# Nanobody variants against a yeast Sen15 domain

The target is a Sen15 domain-containing protein from Saccharomycetaceae, Sen15 being a subunit of the tRNA-splicing endonuclease. The site combines a β-strand rich in aromatic residues with a neighbouring stretch of helices and loops.

Target sequence: MPIDGDAGSIVTLVRNNLAHYQLWADVVISDRTMAWRDQTLCLITGRPTQKLSHDDEDEIATEYVLPVEMSQYKGGYVTLECLDKVFDQLCPTTAKRLTLAIVNDDGTVAFYFVYKGLHKPKRN

Starting nanobody (VHH): QVQLVESGGGLVQAGGSLRLSCAASGRTFSLNSMGWFRRAPGKEREFVATILLGGGLTFYTDSVKGRFTISRDHAKNTVSLQMNSLRPEDTAVYYCAALPANGVRFYDDDYDYWGQGTRVTVSA

The two are predicted to dock like this:
Amino acid sequence: MPIDGDAGSIVTLVRNNLAHYQLWADVVISDRTMAWRDQTLCLITGRPTQKLSHDDEDEIATEYVLPVEMSQYKGGYVTLECLDKVFDQLCPTTAKRLTLAIVNDDGTVAFYFVYKGLHKPKRN
Amino acid sequence: QVQLVESGGGLVQAGGSLRLSCAASGRTFSLNSMGWFRRAPGKEREFVATILLGGGLTFYTDSVKGRFTISRDHAKNTVSLQMNSLRPEDTAVYYCAALPANGVRFYDDDYDYWGQGTRVTVSA
């Protein structure tokens, strides 16, 4: 699995999606990294223009985005332990979630929230 | 509201396989994800695997990656856990769980609905 070539490409793709399509403010590729198996992971941070979930506080907080290729996801690299380490090493202790950005082969990006701890919905 | 019934537990030799199934009934249209947790003797209940029902996205704890596969049968409102290459440390009561809230969650306090559990014993 190529790391720097493909990872750099998807990281830039997701950064551009957030900054130019989603119009988030302060979109930055973080210079903090962590090793995970044979790969190096980093996050993109930024502030959305509005709440991303009705359960969110009214104030817009920095979001933490982990870009991955669909092939990485299908290869089983993104496990609970992987995500726990991302929270521990790449996020502040106050972060309640991260956003997993899965880049499909055609370059489209799907976004999923991954929650660090307990968060119960208002409905049963 | 939602009832979950597990099946497929039993006694198996190390290296063997079992398939667990979880049938959901009731107001299942409200669910966003279903998953499996397990409780080994003397331990707390821990996450094993989850699947997002809308898109089929799956996540696993690292210790079962490559050996366990979670899948769903949309037509039958069932989720299965195929457990291969079983080890004695996989011995536990396995619980099906379901969640209406959006986003991926890994902790038992996040899940609203639970089955009664099915016992898996893996002998040396």

Numbering is sequential along each chain rather than following an antibody scheme. All structures and rankings here came from computed predictions, and no affinity was measured.

At the start, the binder's CDR3 lay along target Phe113 to Tyr115, its CDR2 covered target Tyr73 and Tyr112, and its framework met target Leu80 and Glu81. Each step edited the parent sequence, meaning the best design up to that point, and was compared with it.

## CDR3 and the target strand

Step 1, N102E in CDR3, ranked higher than the parent sequence and was carried forward. Binder Asn102 had only grazed target Tyr115, whereas the glutamate rested against target Phe113. Its extra methylene probably helped it reach the ring.

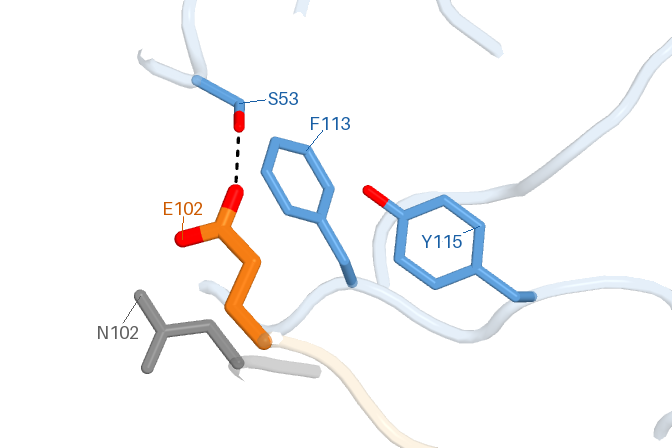
N102E near target Ser53, Phe113 and Tyr115, with the old side chain in gray, the new one in orange and target residues in blue. The close-ups each come from a single predicted structure, whose polar contacts are dashed; some don't hold up in repeat predictions, and the text doesn't count them.

Step 2 tried P100R, which scored about level with the parent sequence and was not kept. Neither proline nor arginine made a lasting target contact from this CDR3 position, which may be why so large a chemical change mattered so little.

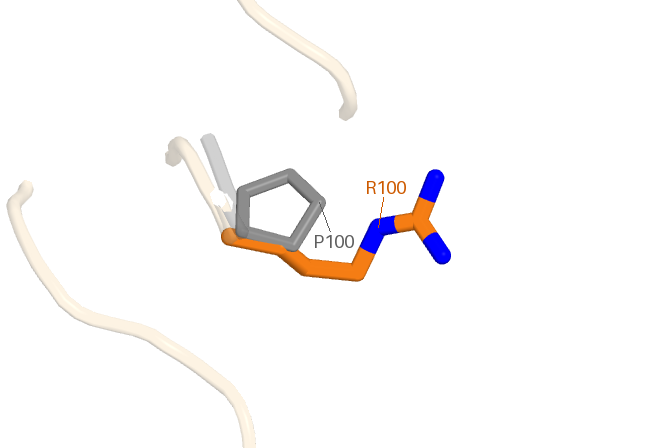
P100R, with no target residue close enough to be drawn.

In step 3, V104Y ranked far lower and was dropped. Binder Val104 had formed backbone hydrogen bonds with target Phe113 and Tyr115 while sitting against Val114, much as neighbouring strands pair in a sheet. The tyrosine variant could not be placed reliably on the target. Valine is compact and favors strand geometry, so a bulky ring plausibly disrupted the pairing.

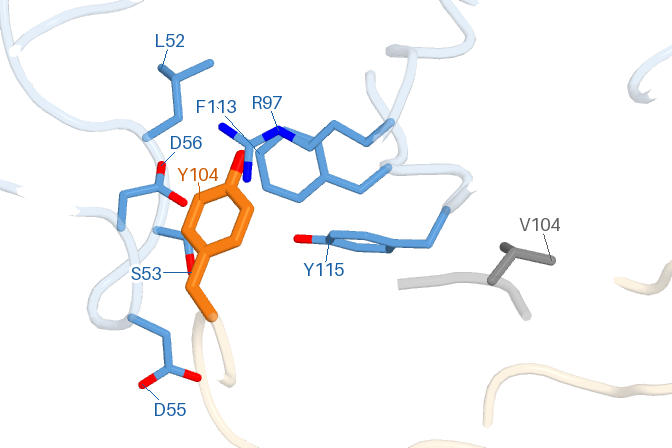
V104Y laid onto the parent's pose, near target residues including Ser53, Asp55, Phe113 and Tyr115.

Step 4, R105I, scored far below the parent sequence and was discarded. Binder Arg105 had lain against target Tyr115, and with isoleucine no dependable binding arrangement was predicted. A long, flexible arginine can stretch across an aromatic face, which a short, β-branched side chain may be unable to do.

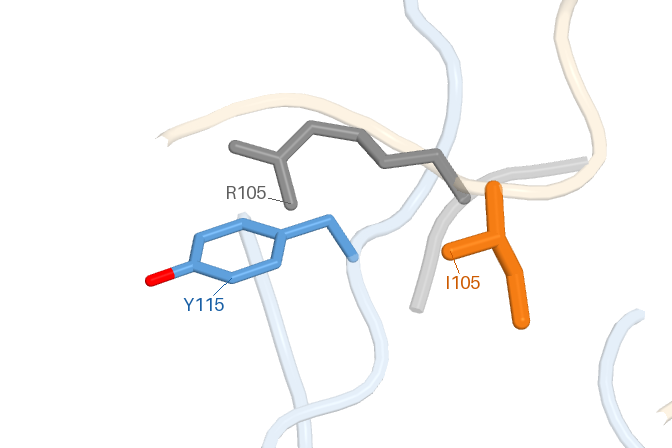
R105I laid onto the parent's pose, beside target Tyr115.

With L99I in step 5, the ranking was essentially unchanged, so leucine stayed. Neither isomer held a steady target contact from this CDR3 position. Binder Tyr107 picked up a contact with target His119, to no evident benefit.

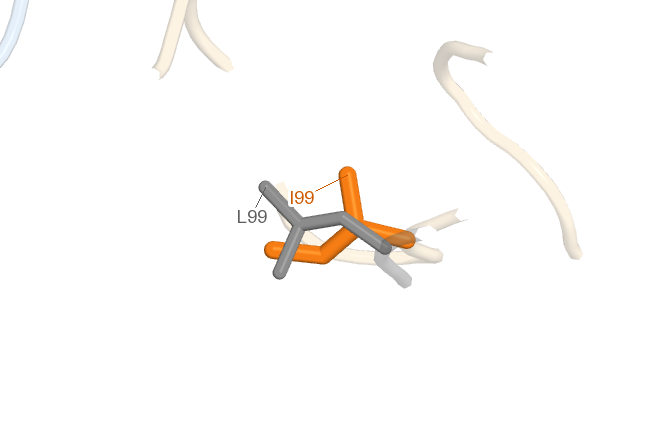
L99I, with no target residue within drawing range.

## The CDR loops across the helix and strand

Step 6 combined L52W/G103F/F106I and ranked far lower, so none of the edits was kept. In the parent sequence, CDR2 Leu52 touched target Tyr112, CDR3 Gly103 skimmed target Phe113 and Tyr115, and CDR3 Phe106 occupied a hydrophobic patch of target Leu80, Leu83 and Val114. The variant's placement was uncertain. Two new aromatic rings may have crowded the interface, but no single edit can be blamed.

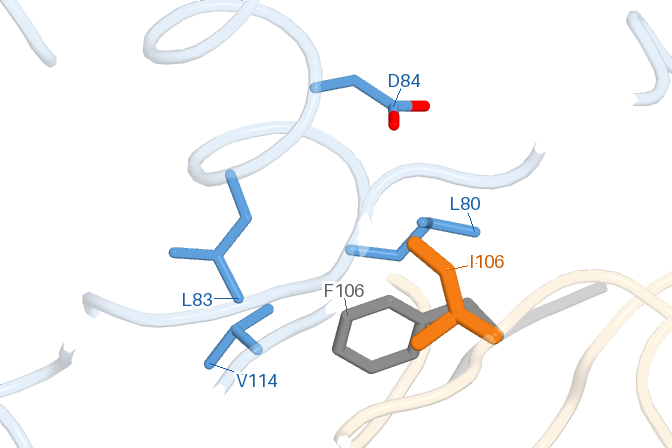
F106I laid onto the parent's pose, among target Leu80, Leu83, Asp84 and Val114.

F106M, in step 7, roughly tied with the parent sequence and was not adopted. Methionine preserved the contacts with target Leu80 and Leu83 but lost Val114. This suggests that a flexible hydrophobic side chain can cover the two leucines about as well as a ring.

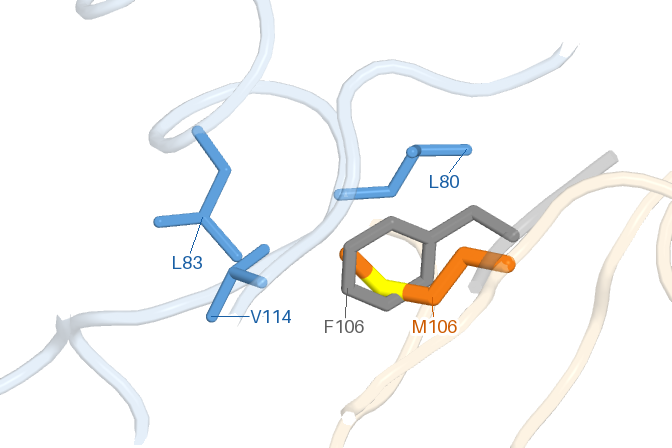
F106M beside target Leu80, Leu83 and Val114.

Step 8, T58P/P100R/E102D, scored above the parent sequence and replaced it. In CDR2, Pro58 kept the backbone hydrogen bond to target Tyr73 but gave up the one from threonine's side chain. Binder Arg100 had no stable partner, and Asp102 traded glutamate's packing against target Phe113 for glancing contacts with target Leu52, Ser53, Asp55, Phe113 and Tyr115.

The whole binder also shifted. Its Phe59 left target Leu83 for Tyr73 and Val114, and its Asp62 gained a hydrogen bond to the backbone of target Leu80. Binder Tyr60 and Thr61 lost their hydrogen bonds to target Leu80 and Glu81, respectively. P100R had been neutral alone, which points toward the other edits without separating them. Packing from binder position 102 was evidently dispensable in this combination.

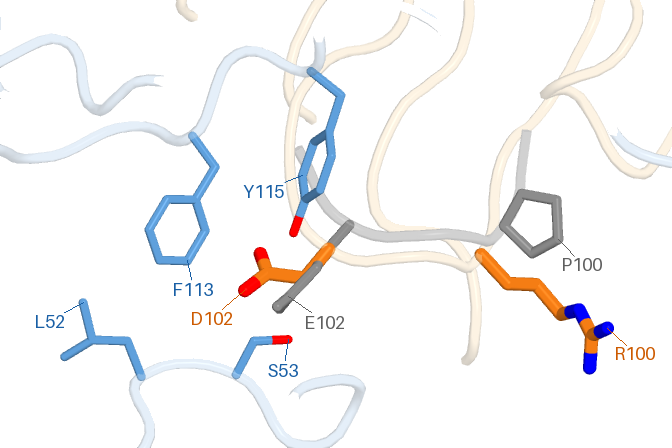
E102D and P100R, with target Leu52, Ser53, Phe113 and Tyr115.

Step 9 made D102Y/R105W/Y107L in CDR3, ranked far lower and was set aside. Binder Asp102 had been only lightly engaged, while Arg105 lay against target Tyr115 and binder Tyr107 against target Gly117. No trustworthy complex was predicted for the variant. Replacing two charged residues with large aromatics may have overfilled the space along the strand, though losing the tyrosine could also have mattered.

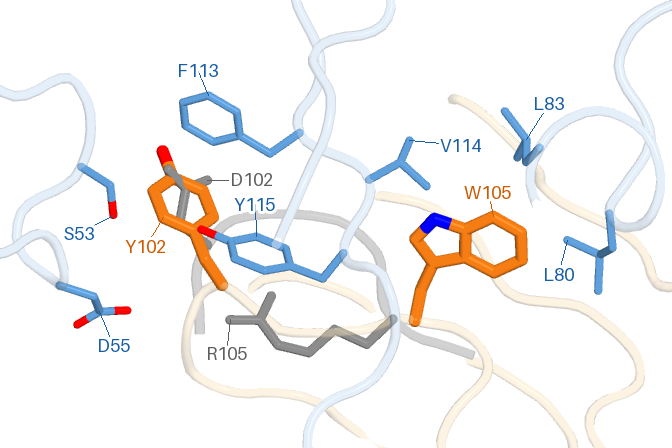
D102Y and R105W laid onto the parent's pose, near target residues including Ser53, Asp55, Phe113 and Tyr115.

## CDR2 and the target tyrosines

In step 10, G55P ranked higher and became part of the parent sequence. Binder Gly55 had made no persistent contact, whereas proline settled against target Tyr112. Proline rings pack well on aromatic faces and restrict backbone motion, and either effect could have helped.

Elsewhere, binder Tyr60 regained its backbone hydrogen bond with target Leu80, binder Asp62 formed a salt bridge with target Arg37, and binder Lys65 met target Thr79. In exchange, Asp62 lost its contacts with target Leu80, and binder Phe59 left target Val114.

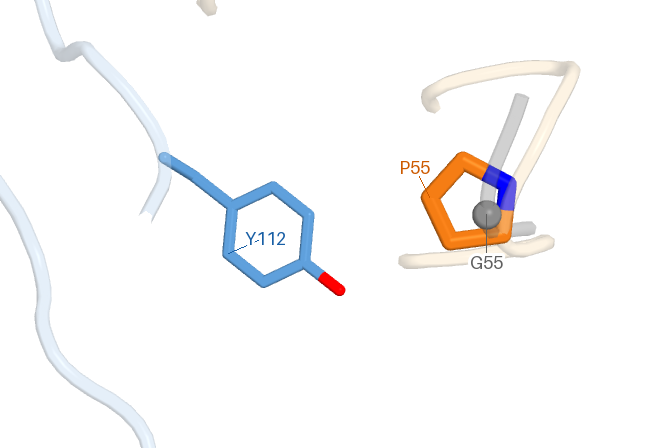
G55P beside target Tyr112.

Step 11, L57N, scored below the parent sequence, so leucine was retained. Binder Leu57 had nestled among target Tyr73, Ile102 and Tyr112. Asparagine still touched both tyrosines and hydrogen-bonded to each, but no longer reached Ile102, while binder Asp62 gained a contact with target Thr79. The new hydrogen bonds apparently did not repay the lost hydrophobic packing and the cost of taking an amide out of water.

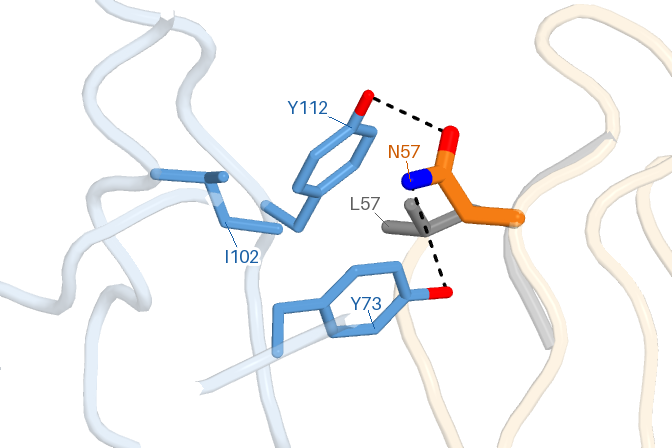
L57N among target Tyr73, Ile102 and Tyr112.

## CDR3 around target Tyr115 and Leu83

R105Y, in step 12, ranked on a par with the parent sequence, and arginine stayed. Tyrosine lay against target Tyr115 just as arginine had. Taken with step 4, this suggests that the position needs reach and a flat surface more than a positive charge.

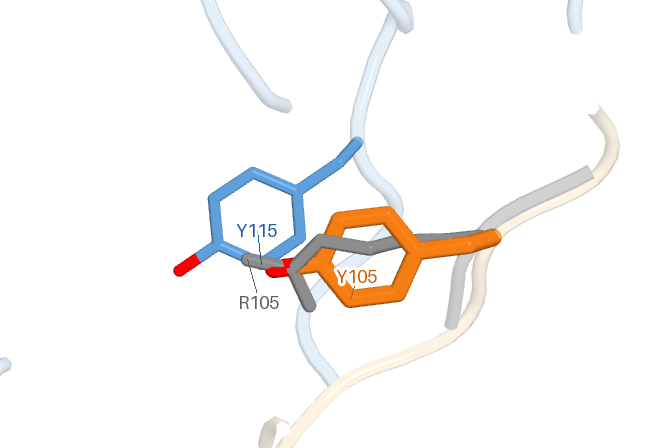
R105Y beside target Tyr115.

Step 13 grouped D102M/V104K/R105Y, scored far below the parent sequence and was not carried forward. Binder Asp102 had brushed target Tyr115, binder Arg105 had rested on it, and binder Val104 had paired with the target strand. The variant had no reliable predicted placement. Since R105Y was neutral alone and position 104 had already proved sensitive, V104K is the likeliest cause, although D102M cannot be excluded.

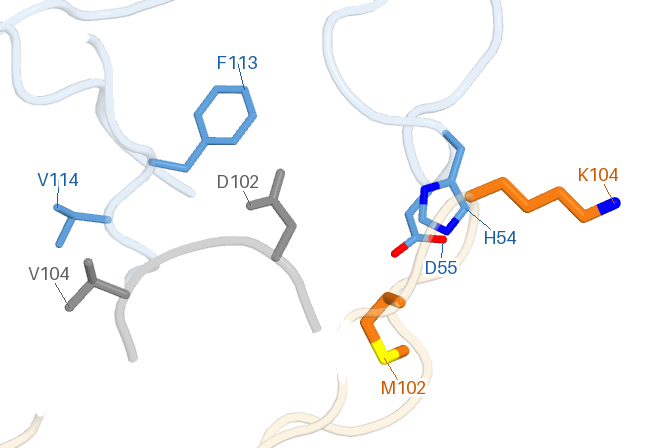
V104K and D102M laid onto the parent's pose, near target His54, Asp55, Phe113 and Val114.

Step 14 applied F106M to the current parent sequence; it ranked about the same and was not kept. Methionine again covered target Leu80 and Leu83 without Val114, and binder Tyr107 lost its contact with target His119. The tolerance for methionine thus held in two backgrounds.

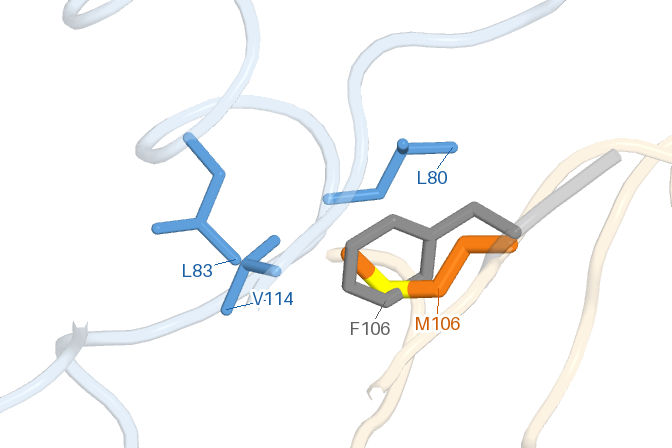
F106M with target Leu80, Leu83 and Val114.

## Where CDR2 meets the framework

Step 15, F59L, scored above the parent sequence and was adopted. Binder Phe59 had by now been leaning on target Tyr73 and Leu100, whereas leucine tucked against target Val78, Thr79 and Leu83. Binder Asp62 also gained packing against target Thr79, while binder Pro58 and Tyr107 lost theirs against target Tyr73 and His119, respectively. The smaller aliphatic side chain probably fitted better where the target's loop runs into its helix.

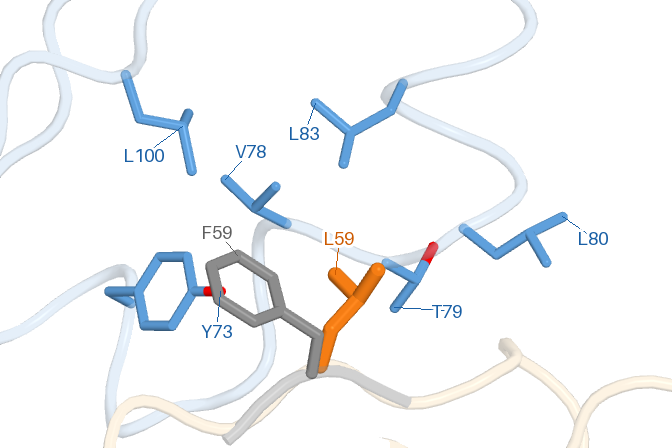
F59L among target Tyr73, Val78, Thr79, Leu80, Leu83 and Leu100.

In step 16, P58I ranked lower, and proline remained. The backbone hydrogen bond to target Tyr73 survived, but binder Leu57 lost target Ile102, and binder Leu59 lost target Thr79 and Leu83. New contacts from binder Phe106 to target Val114 and binder Tyr107 to target His119 did not compensate. Proline may have held the backbone so that both flanking leucines could pack.

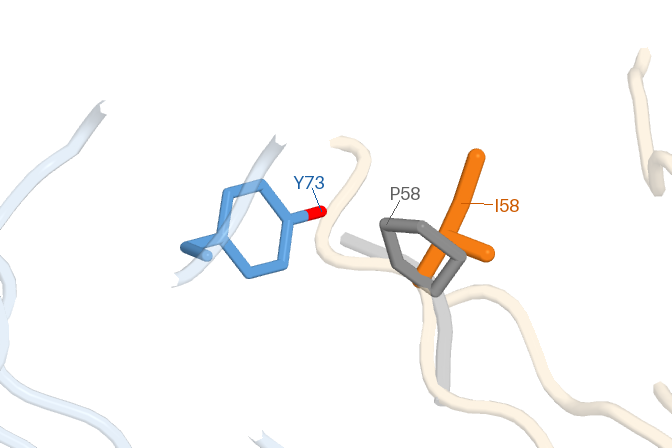
P58I beside target Tyr73.

## The whole interface

The best design came from step 15. It carried G55P/T58P/F59L/P100R/N102D relative to the start, ranked far higher than the start, and had a confidently predicted interface.

Final sequence: QVQLVESGGGLVQAGGSLRLSCAASGRTFSLNSMGWFRRAPGKEREFVATILLGPGLPLYTDSVKGRFTISRDHAKNTVSLQMNSLRPEDTAVYYCAALRADGVRFYDDDYDYWGQGTRVTVSA

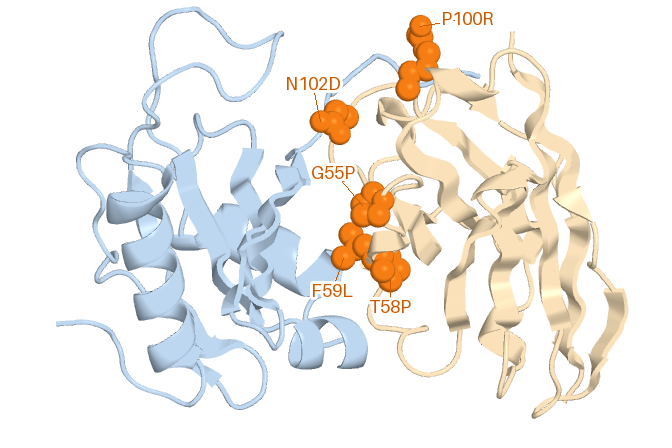
The final complex, with the target in pale blue, the binder in pale orange and side chains that differ from the start as orange spheres.

In CDR3, the predictions favor a compact Val104 whose backbone pairs with target Phe113 and Tyr115. Binder position 105 suits arginine or tyrosine against target Tyr115, and position 106 suits phenylalanine or methionine over target Leu80 and Leu83. Binder Tyr107 adds a hydrogen bond to target Asp84, and every improved design had an acidic residue at binder position 102.

In CDR2, they favor prolines at 55 and 58, next to target Tyr112 and Tyr73, with leucines at 57 and 59 filling the hydrophobic patches around target Ile102 and Val78. Framework residues Phe47, Tyr60, Thr61, Asp62 and Lys65 complete the modelled interface around target Arg37 and Thr79 to Glu81, though none was tested by an edit.

The predictions argue against tyrosine at binder position 104, isoleucine at 105 or 58, and a polar asparagine at 57. Combinations that put larger side chains into binder positions 102 to 104 are also best avoided, as each one tried ranked far lower.